A tryptophan on a helix of an IS110 family transposase marks the site considered here. Around it lie a second tryptophan, an isoleucine and two arginines, with a strand and a pair of prolines nearby. The binder is a 65-residue minibinder that lays two helices against this surface. All structures and binding outcomes described here come from computation, and none has been measured.

Target sequence: MSAQTVIGIDVSRDWLDGFCLPEKQRFRFQNSPDGHARLLETLQSMPDDLKVGFEATGGQEWELWRVLIRKGINAVQFPPAQIKAFAFSMGKRAKTDQIDAELIARFMVVRPEA

Starting binder: SILKEILAELFPEHPNLNAAYARSIKRHQEAGASEKAIEAAEDRYRRMFEKLIAAINRVDDLINQ

In silico complex, binder last:
Amino acid sequence: MSAQTVIGIDVSRDWLDGFCLPEKQRFRFQNSPDGHARLLETLQSMPDDLKVGFEATGGQEWELWRVLIRKGINAVQFPPAQIKAFAFSMGKRAKTDQIDAELIARFMVVRPEA
Amino acid sequence: SILKEILAELFPEHPNLNAAYARSIKRHQEAGASEKAIEAAEDRYRRMFEKLIAAINRVDDLINQ
């Protein structure tokens, strides 16, 4: 059985920065309708059971999430406090005070249901 | 910390708003709902998430002041 593919996405005003596990691949798309469409094309080449996750920051991520859910992608958002608590427990594995795509992806791997 | 304990209680293992939103949109699509009906469902879930995130941020601020 292959490991489940998870993708953490760091959503900012202008960018979607992704980190994929277990492949350890990175990508960047614009946080725009065109960038969302290109992200969807990339995701369509991936296993059907993939999970996508990002931080719930109160706005910049909403359109991405809406698009992903409408396309049937397993996309979830997480409260920043949960990701920060995970980062603290990991010590030097995560860059302190900053949530990035890799941290989100690794957080998703250790959670059985997110 | 007290914040971590509070947040764990607010987001129990089972089921969360993420899953409810996805199921709701899928059900609307399967029922052939209009674009307007789907947008209305999305707007309802957006407001719920906004309120939840705001509440979590307020608790976080209060504990860390």
């Amino acid at each position: 059985m292959s490991a489940q593919t998870v993708i953490g996405i760091d959503v900012s005003r202008d960018w979607l920065d992704g980190f994929c596990l277990p492949e350890k691949q990175r990508f960047r798309f614009q946080n725009s309708p065109d960038g969302h469409a290109r992200l969807l094309e990339t995701l369509q080449s991936m296993p059907d059971d993939l999970k996508v996750g990002f931080e719930a920051t109160g706005g910049q991520e909403w359109e991405l999430w809406r698009v992903l859910i409408r396309k049937g992608i397993n996309a979830v958002q997480f409260p920043p406090a949960q990701i920060k608590a995970f980062a603290f427990s990991m010590g030097k594995r995560a860059k302190t005070d900053q949530i990035d795509a890799e941290l989100i992806a690794r957080f998703m791997v250790v959670r059985p249901e997110a | 910390s007290i914040l971590k304990e509070i947040l764990a209680e607010l987001f129990p293992e089972h089921p969360n708003l993420n899953a409810a939103y996805a199921r709701s949109i899928k059900r609307h699509q399967e029922a052939g709902a209009s674009e307007k009906a789907i947008e209305a469902a999305e707007d309802r879930y957006r407001r719920m998430f906004e309120k939840l995130i705001a509440a979590i941020n307020r608790v976080d601020d209060l504990i860390n002041q």

On the binder's first helix, Asn18, Tyr21, Ile25 and Gln29 meet the target. The second helix contributes Glu35, Glu42, Arg46, Phe49, Ile53 and Ile56. Each mutant is made from the running best, initially this starting design, and its mutations are kept only if it scores above that design.

The mutant Y21L scores far below the starting design. Binder Tyr21 rests against the target's Trp62, Trp65 and Ile69, whereas the leucine version cannot be placed reliably on the target. Leucine is hydrophobic too, so the patch probably needs the reach or flat face of a ring.

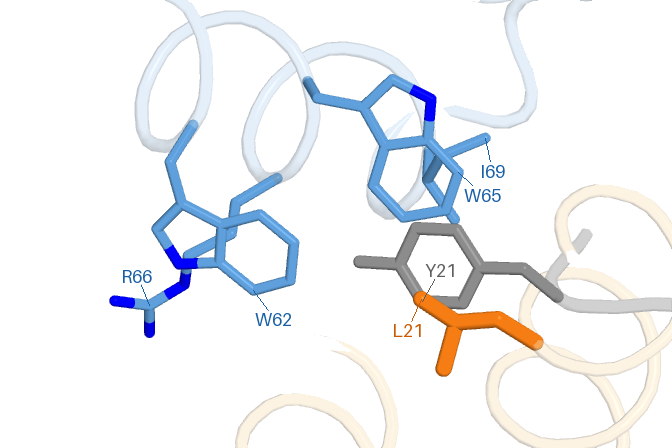
Y21L is shown with the old side chain in gray, the new one in orange, and target Trp62, Trp65, Arg66 and Ile69 in blue. Each close-up shows one of several predicted models, with close polar atoms joined by dashes; some don't hold up in repeat predictions, and the text doesn't count them.

With E35S, the design scores below the running best. Binder Glu35 forms a salt bridge with target Arg70, and the short, neutral serine makes no lasting contact. The lost charge pair is the likely cost.

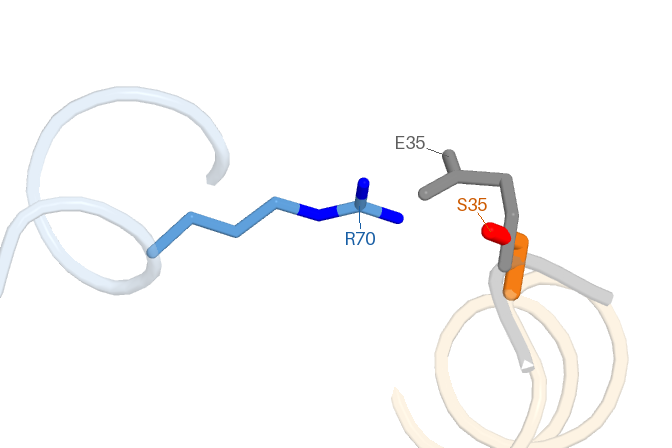
E35S is shown beside target Arg70.

F11K scores above the running best and is carried forward. Both phenylalanine and lysine at this first-helix position only graze target Gln82, so the contacts do not explain the gain.

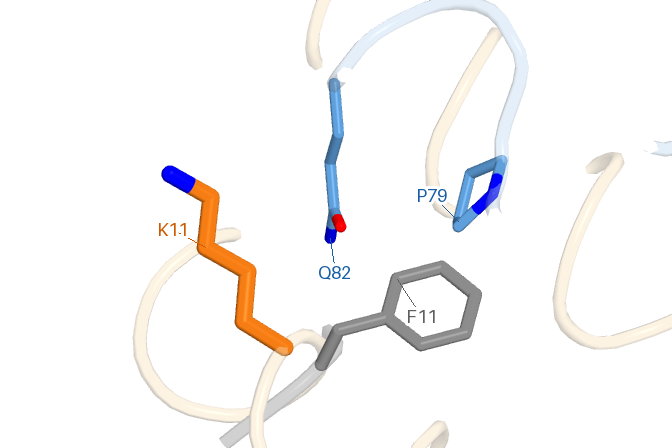
F11K is shown with target Pro79 and Gln82.

The double mutant K11F and N18T scores about level with the running best, so Lys11 and Asn18 stay. Binder Asn18 touches target Trp65 and Val76 and hydrogen-bonds to the backbone of Gln77. Threonine keeps only the Trp65 contact, and binder His14 leaves target Phe78. Since K11F reverses a favorable mutation, threonine may be offsetting a loss, but it is not tested alone.

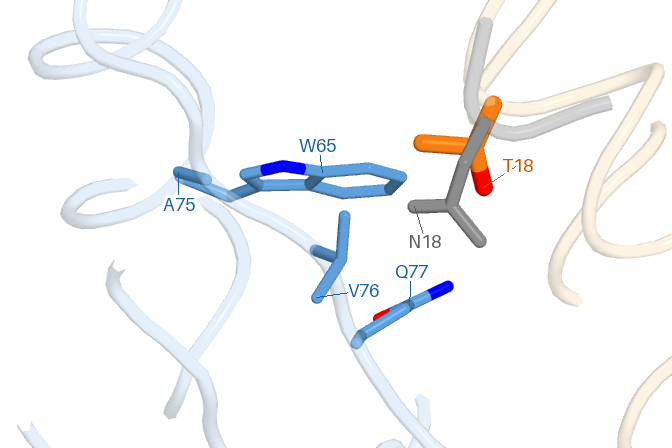
N18T is shown with target Trp65, Ala75, Val76 and Gln77.

I25Y puts the design far below the running best. Tyrosine lies against target Ile69 and Arg70 just as isoleucine does, but binder Gln29, a helical turn away, loses its hydrogen bond to the Arg70 backbone. The larger ring may push this end of the helix out of position.

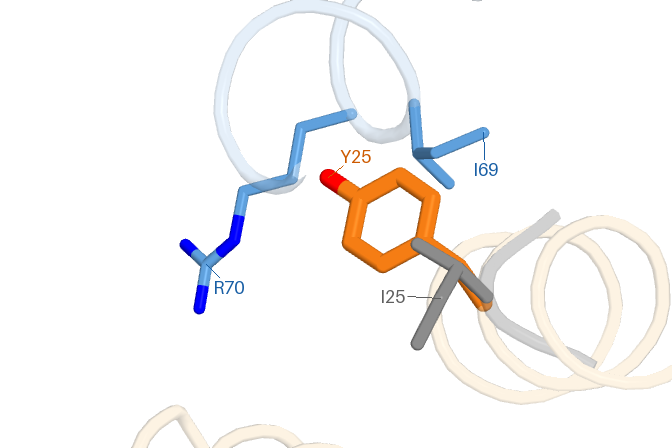
I25Y is shown with target Ile69 and Arg70.

N57H scores about the same as the running best and is not kept. On the second helix, Asn57 skims target Pro79, Pro80 and Ala81, while histidine settles against Pro80. A closer contact at this edge seems to add little.

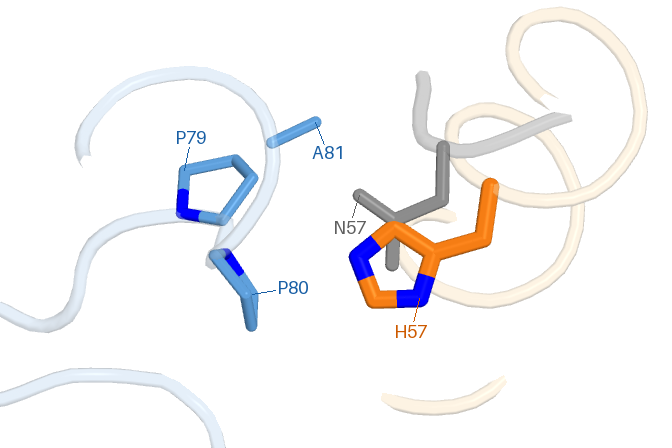
N57H is shown with target Pro79, Pro80 and Ala81.

The charge reversal E42R scores far below the running best. Binder Glu42 lies along target Arg66 and forms salt bridges with both Arg66 and Arg70. With arginine in its place, no dependable complex is predicted, plausibly because a positive side chain now faces two others.

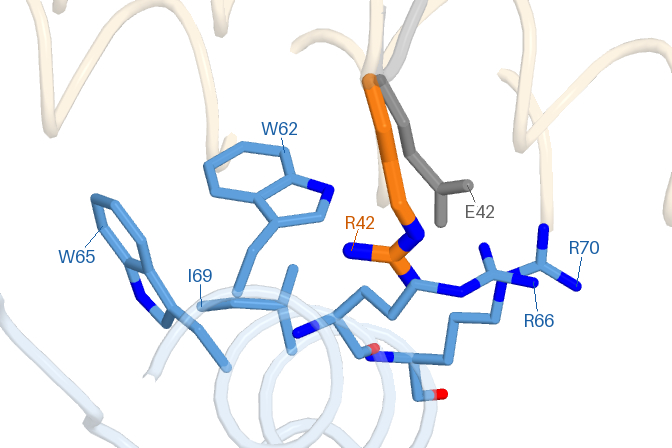
E42R is overlaid on the earlier design's pose, with target Trp62, Trp65, Arg66, Ile69 and Arg70.

Together, I38W and D61Q score far below the running best. Beforehand, binder Ile38 only brushes target Arg70 and binder Asp61 has no persistent partner on the target; afterward, the whole binder's placement is uncertain. Tryptophan might crowd the nearby salt bridges, although the lost negative charge at position 61 could also matter.

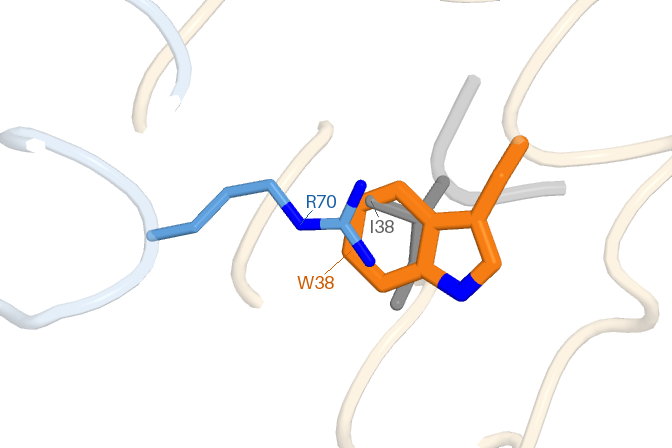
I38W is shown beside target Arg70.

The mutant R46D scores far below the running best. Binder Arg46 lies against target Trp62, and the aspartate version finds no well-defined docking position. Arginine's long chain and flat, positive tip suit an aromatic face, which a short carboxylate probably cannot cover.

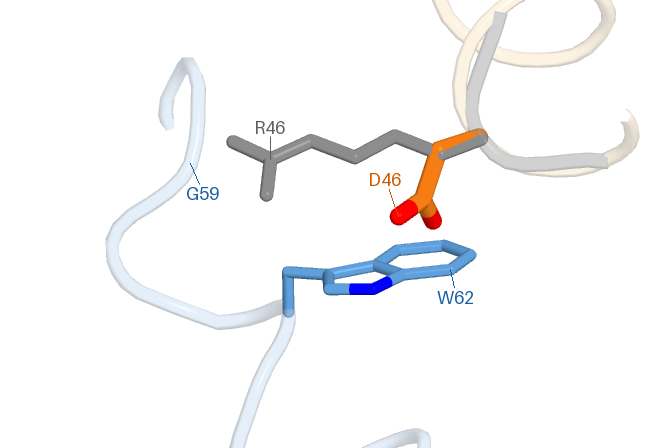
R46D is overlaid on the earlier design's pose, with target Gly59 and Trp62.

I56E comes in below the running best. Glutamate retains isoleucine's contact with target Pro79, but the contacts of the other helix change: binder His14 loses target Gln77 and Phe78, while binder Pro12 and Glu13 pick up target Gln82 and Phe78, respectively. A charged group may be a poor partner for the nonpolar proline ring.

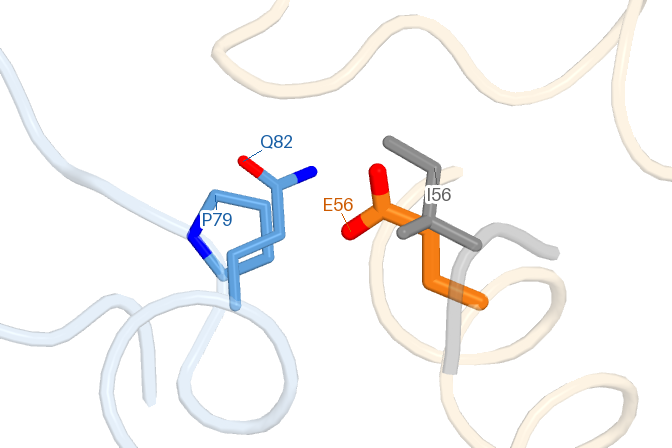
I56E is shown with target Pro79 and Gln82.

Combining Y21F with E39Q gives a mutant that scores far below the running best. Phenylalanine still meets target Trp62, Trp65 and Ile69. Binder Glu39 lightly touches target Arg66 and Arg70, and glutamine stays near only the latter. Such small contact changes leave the drop unexplained; the tyrosine hydroxyl, the negative charge, or both may matter.

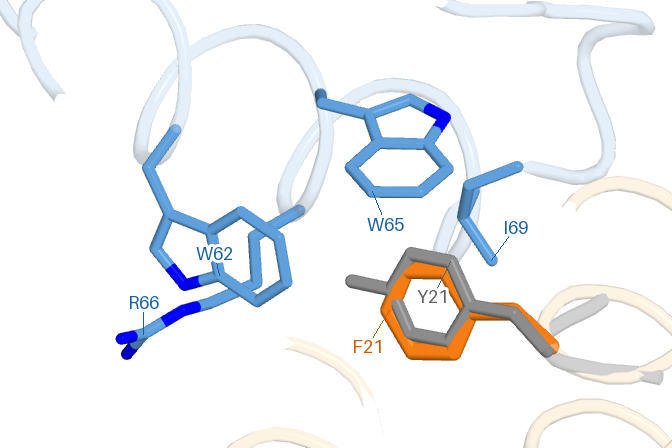
Y21F is shown with target Trp62, Trp65, Arg66 and Ile69.

N18V scores above the running best and joins Lys11 in the design. Valine keeps the contacts with target Trp65 and Val76 but gives up the hydrogen bond to the Gln77 backbone. Binder His14 also loses its bond to that backbone and its contact with target Phe78, while binder Ile38 closes on target Arg70. A small nonpolar side chain apparently suits this hydrophobic spot well enough to outweigh the lost bonds. That would also fit the hint from threonine, which has a similar branched shape.

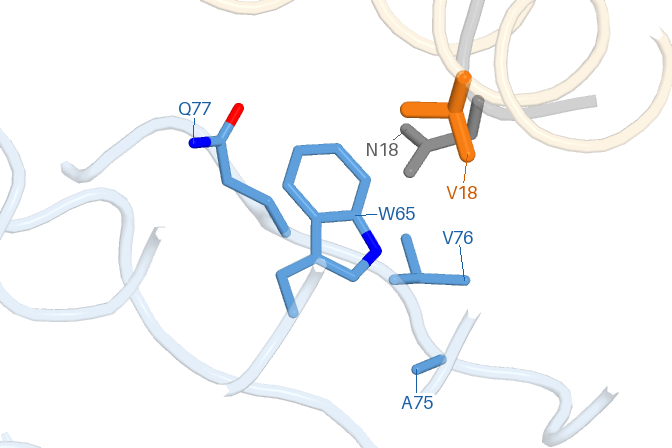
N18V is shown with target Trp65, Ala75, Val76 and Gln77.

With I56A, the design falls far below the running best. Alanine hardly reaches target Pro79, which isoleucine covers. Binder His14 loses target Gln77 and Pro79, and binder Ile38 loses target Arg70. New contacts from binder Pro12 to target Pro79 and from binder Glu13 to target Arg111 do not compensate. Taken with I56E, this suggests that position 56 needs both bulk and nonpolar character.

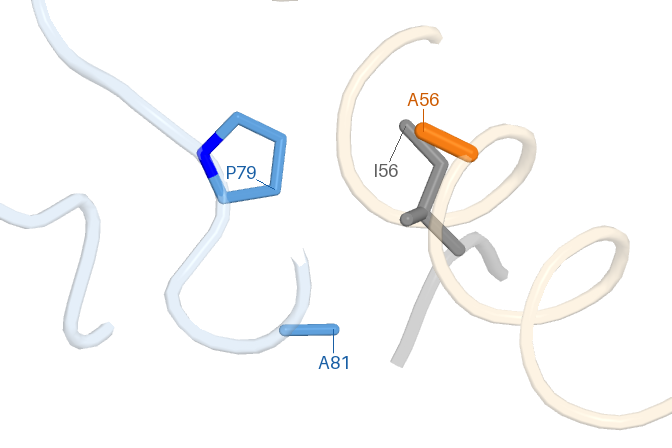
I56A is shown with target Pro79 and Ala81.

The pair E42K and R46K scores far below the running best. The binder no longer has a credible predicted position, where before Glu42 bridged target Arg66 and Arg70 and binder Arg46 covered target Trp62. Repulsion at position 42 would agree with E42R, though the effect of lysine at 46 cannot be separated from it.

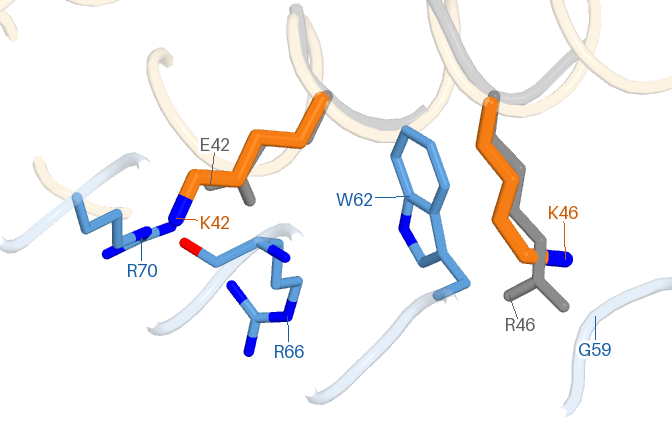
E42K and R46K are overlaid on the earlier design's pose, with target Gly59, Trp62, Arg66 and Arg70.

P15S with I53L scores above the running best, and both mutations are carried forward. Neither proline nor serine at binder position 15 holds a target contact, and leucine at 53 meets target Ala56 and Pro79 as isoleucine does. Leucine may fit better, or serine may relax the first helix, but the unchanged contacts cannot settle which.

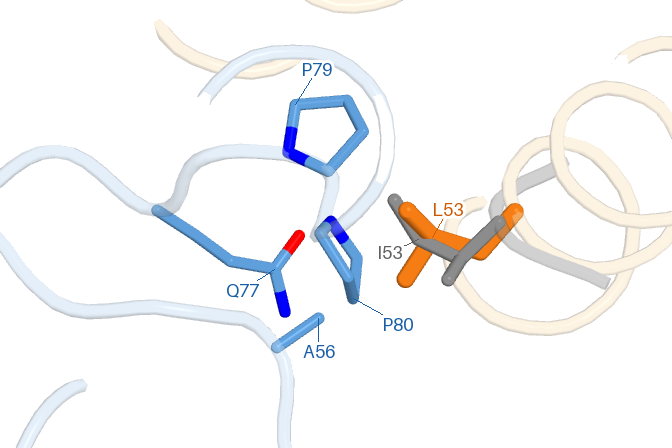
I53L is shown with target Ala56, Gln77, Pro79 and Pro80.

A mutant carrying Q29Y and E35Y scores below the running best. Both tyrosines lean on target Arg70, replacing the hydrogen bond from binder Gln29 to its backbone and the salt bridge from binder Glu35. Aromatic packing appears to be an inadequate substitute for these polar interactions.

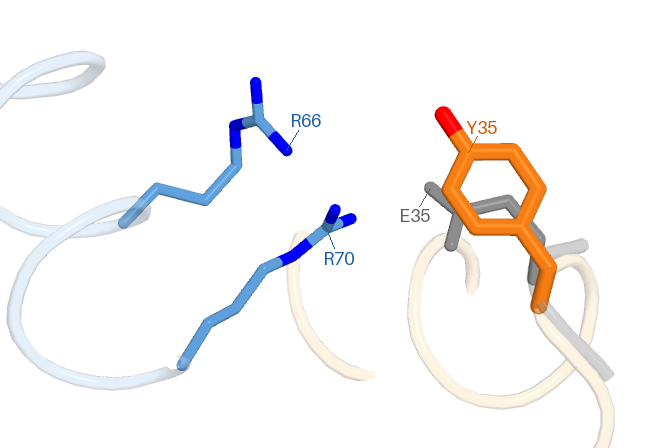
E35Y is shown with target Arg66 and Arg70.

I25L and E39D together land far below the running best. Leucine preserves the contact with target Ile69, and aspartate forms a salt bridge with target Arg70, which binder Glu39 only skirts. The contacts do not account for the loss, and either mutation could be responsible. Even conservative substitutions that add a salt bridge can weaken predicted binding.

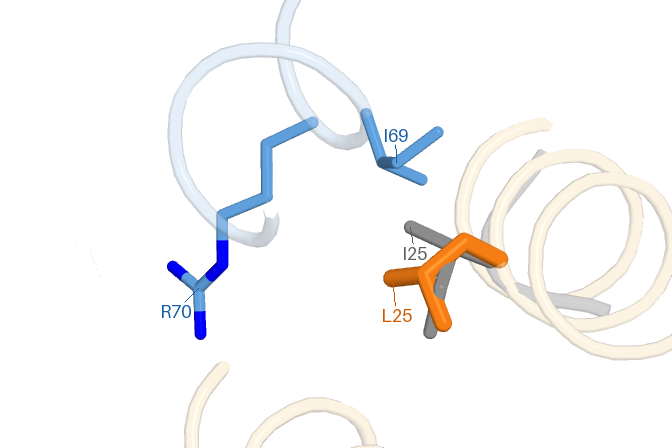
I25L is shown with target Ile69 and Arg70.

Q29Y paired with R46I scores below the running best. Tyrosine again trades the hydrogen bond to the target's Arg70 backbone for packing, while isoleucine maintains contact with target Trp62. Position 46 seems to tolerate a nonpolar side chain better than aspartate, although the cost here cannot be assigned to either mutation alone.

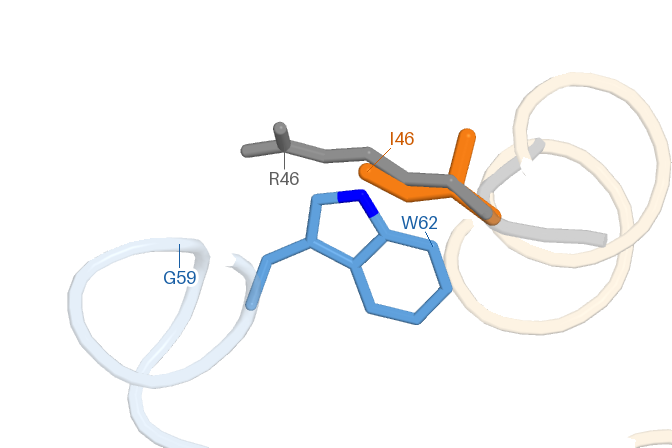
R46I is shown with target Gly59 and Trp62.

The best design overall carries F11K, P15S, N18V and I53L. It scores far above the starting design, and its interface is predicted with confidence.

Final binder: SILKEILAELKPEHSNLVAAYARSIKRHQEAGASEKAIEAAEDRYRRMFEKLLAAINRVDDLINQ

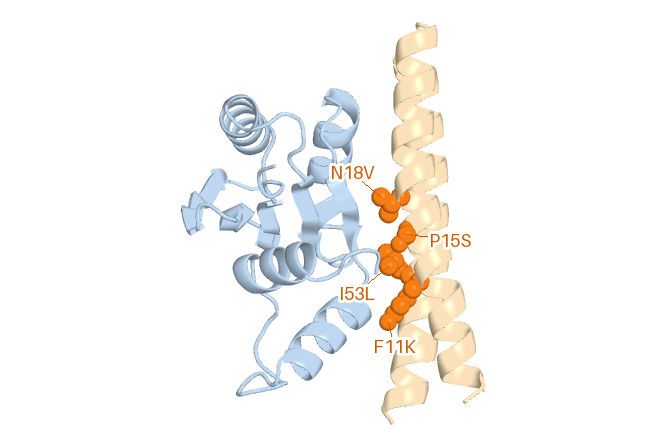
The final complex is shown with the target in pale blue, the binder in pale orange, and side chains that differ from the start as orange spheres.

Against this target, the predictions favor a binder that covers the hydrophobic surface and meets the arginines with negative charge. On the first helix, Tyr21 spans target Trp62, Trp65 and Ile69, flanked by compact, branched side chains at Val18 and Ile25. From the second helix, the long Arg46 lies on target Trp62 and the aromatic Phe49 on both tryptophans, while the bulky aliphatic Leu53 and Ile56 cover target Pro79. Binder His14 contacts target Gln77 through Pro79, and binder Asp60 touches target Ala81, though these two positions, like Phe49, are never mutated.

Around target Arg66 and Arg70, the predictions favor glutamates at binder positions 35 and 42, with glutamine at 29 to hydrogen-bond to the backbone. They disfavor a positive charge at 42, serine at 35, aspartate at 46, leucine at 21, a large ring at 25, and a small or charged residue at 56. On the less direct evidence of paired mutations, they also favor leaving the binder's Ile38 and Glu39 as they are.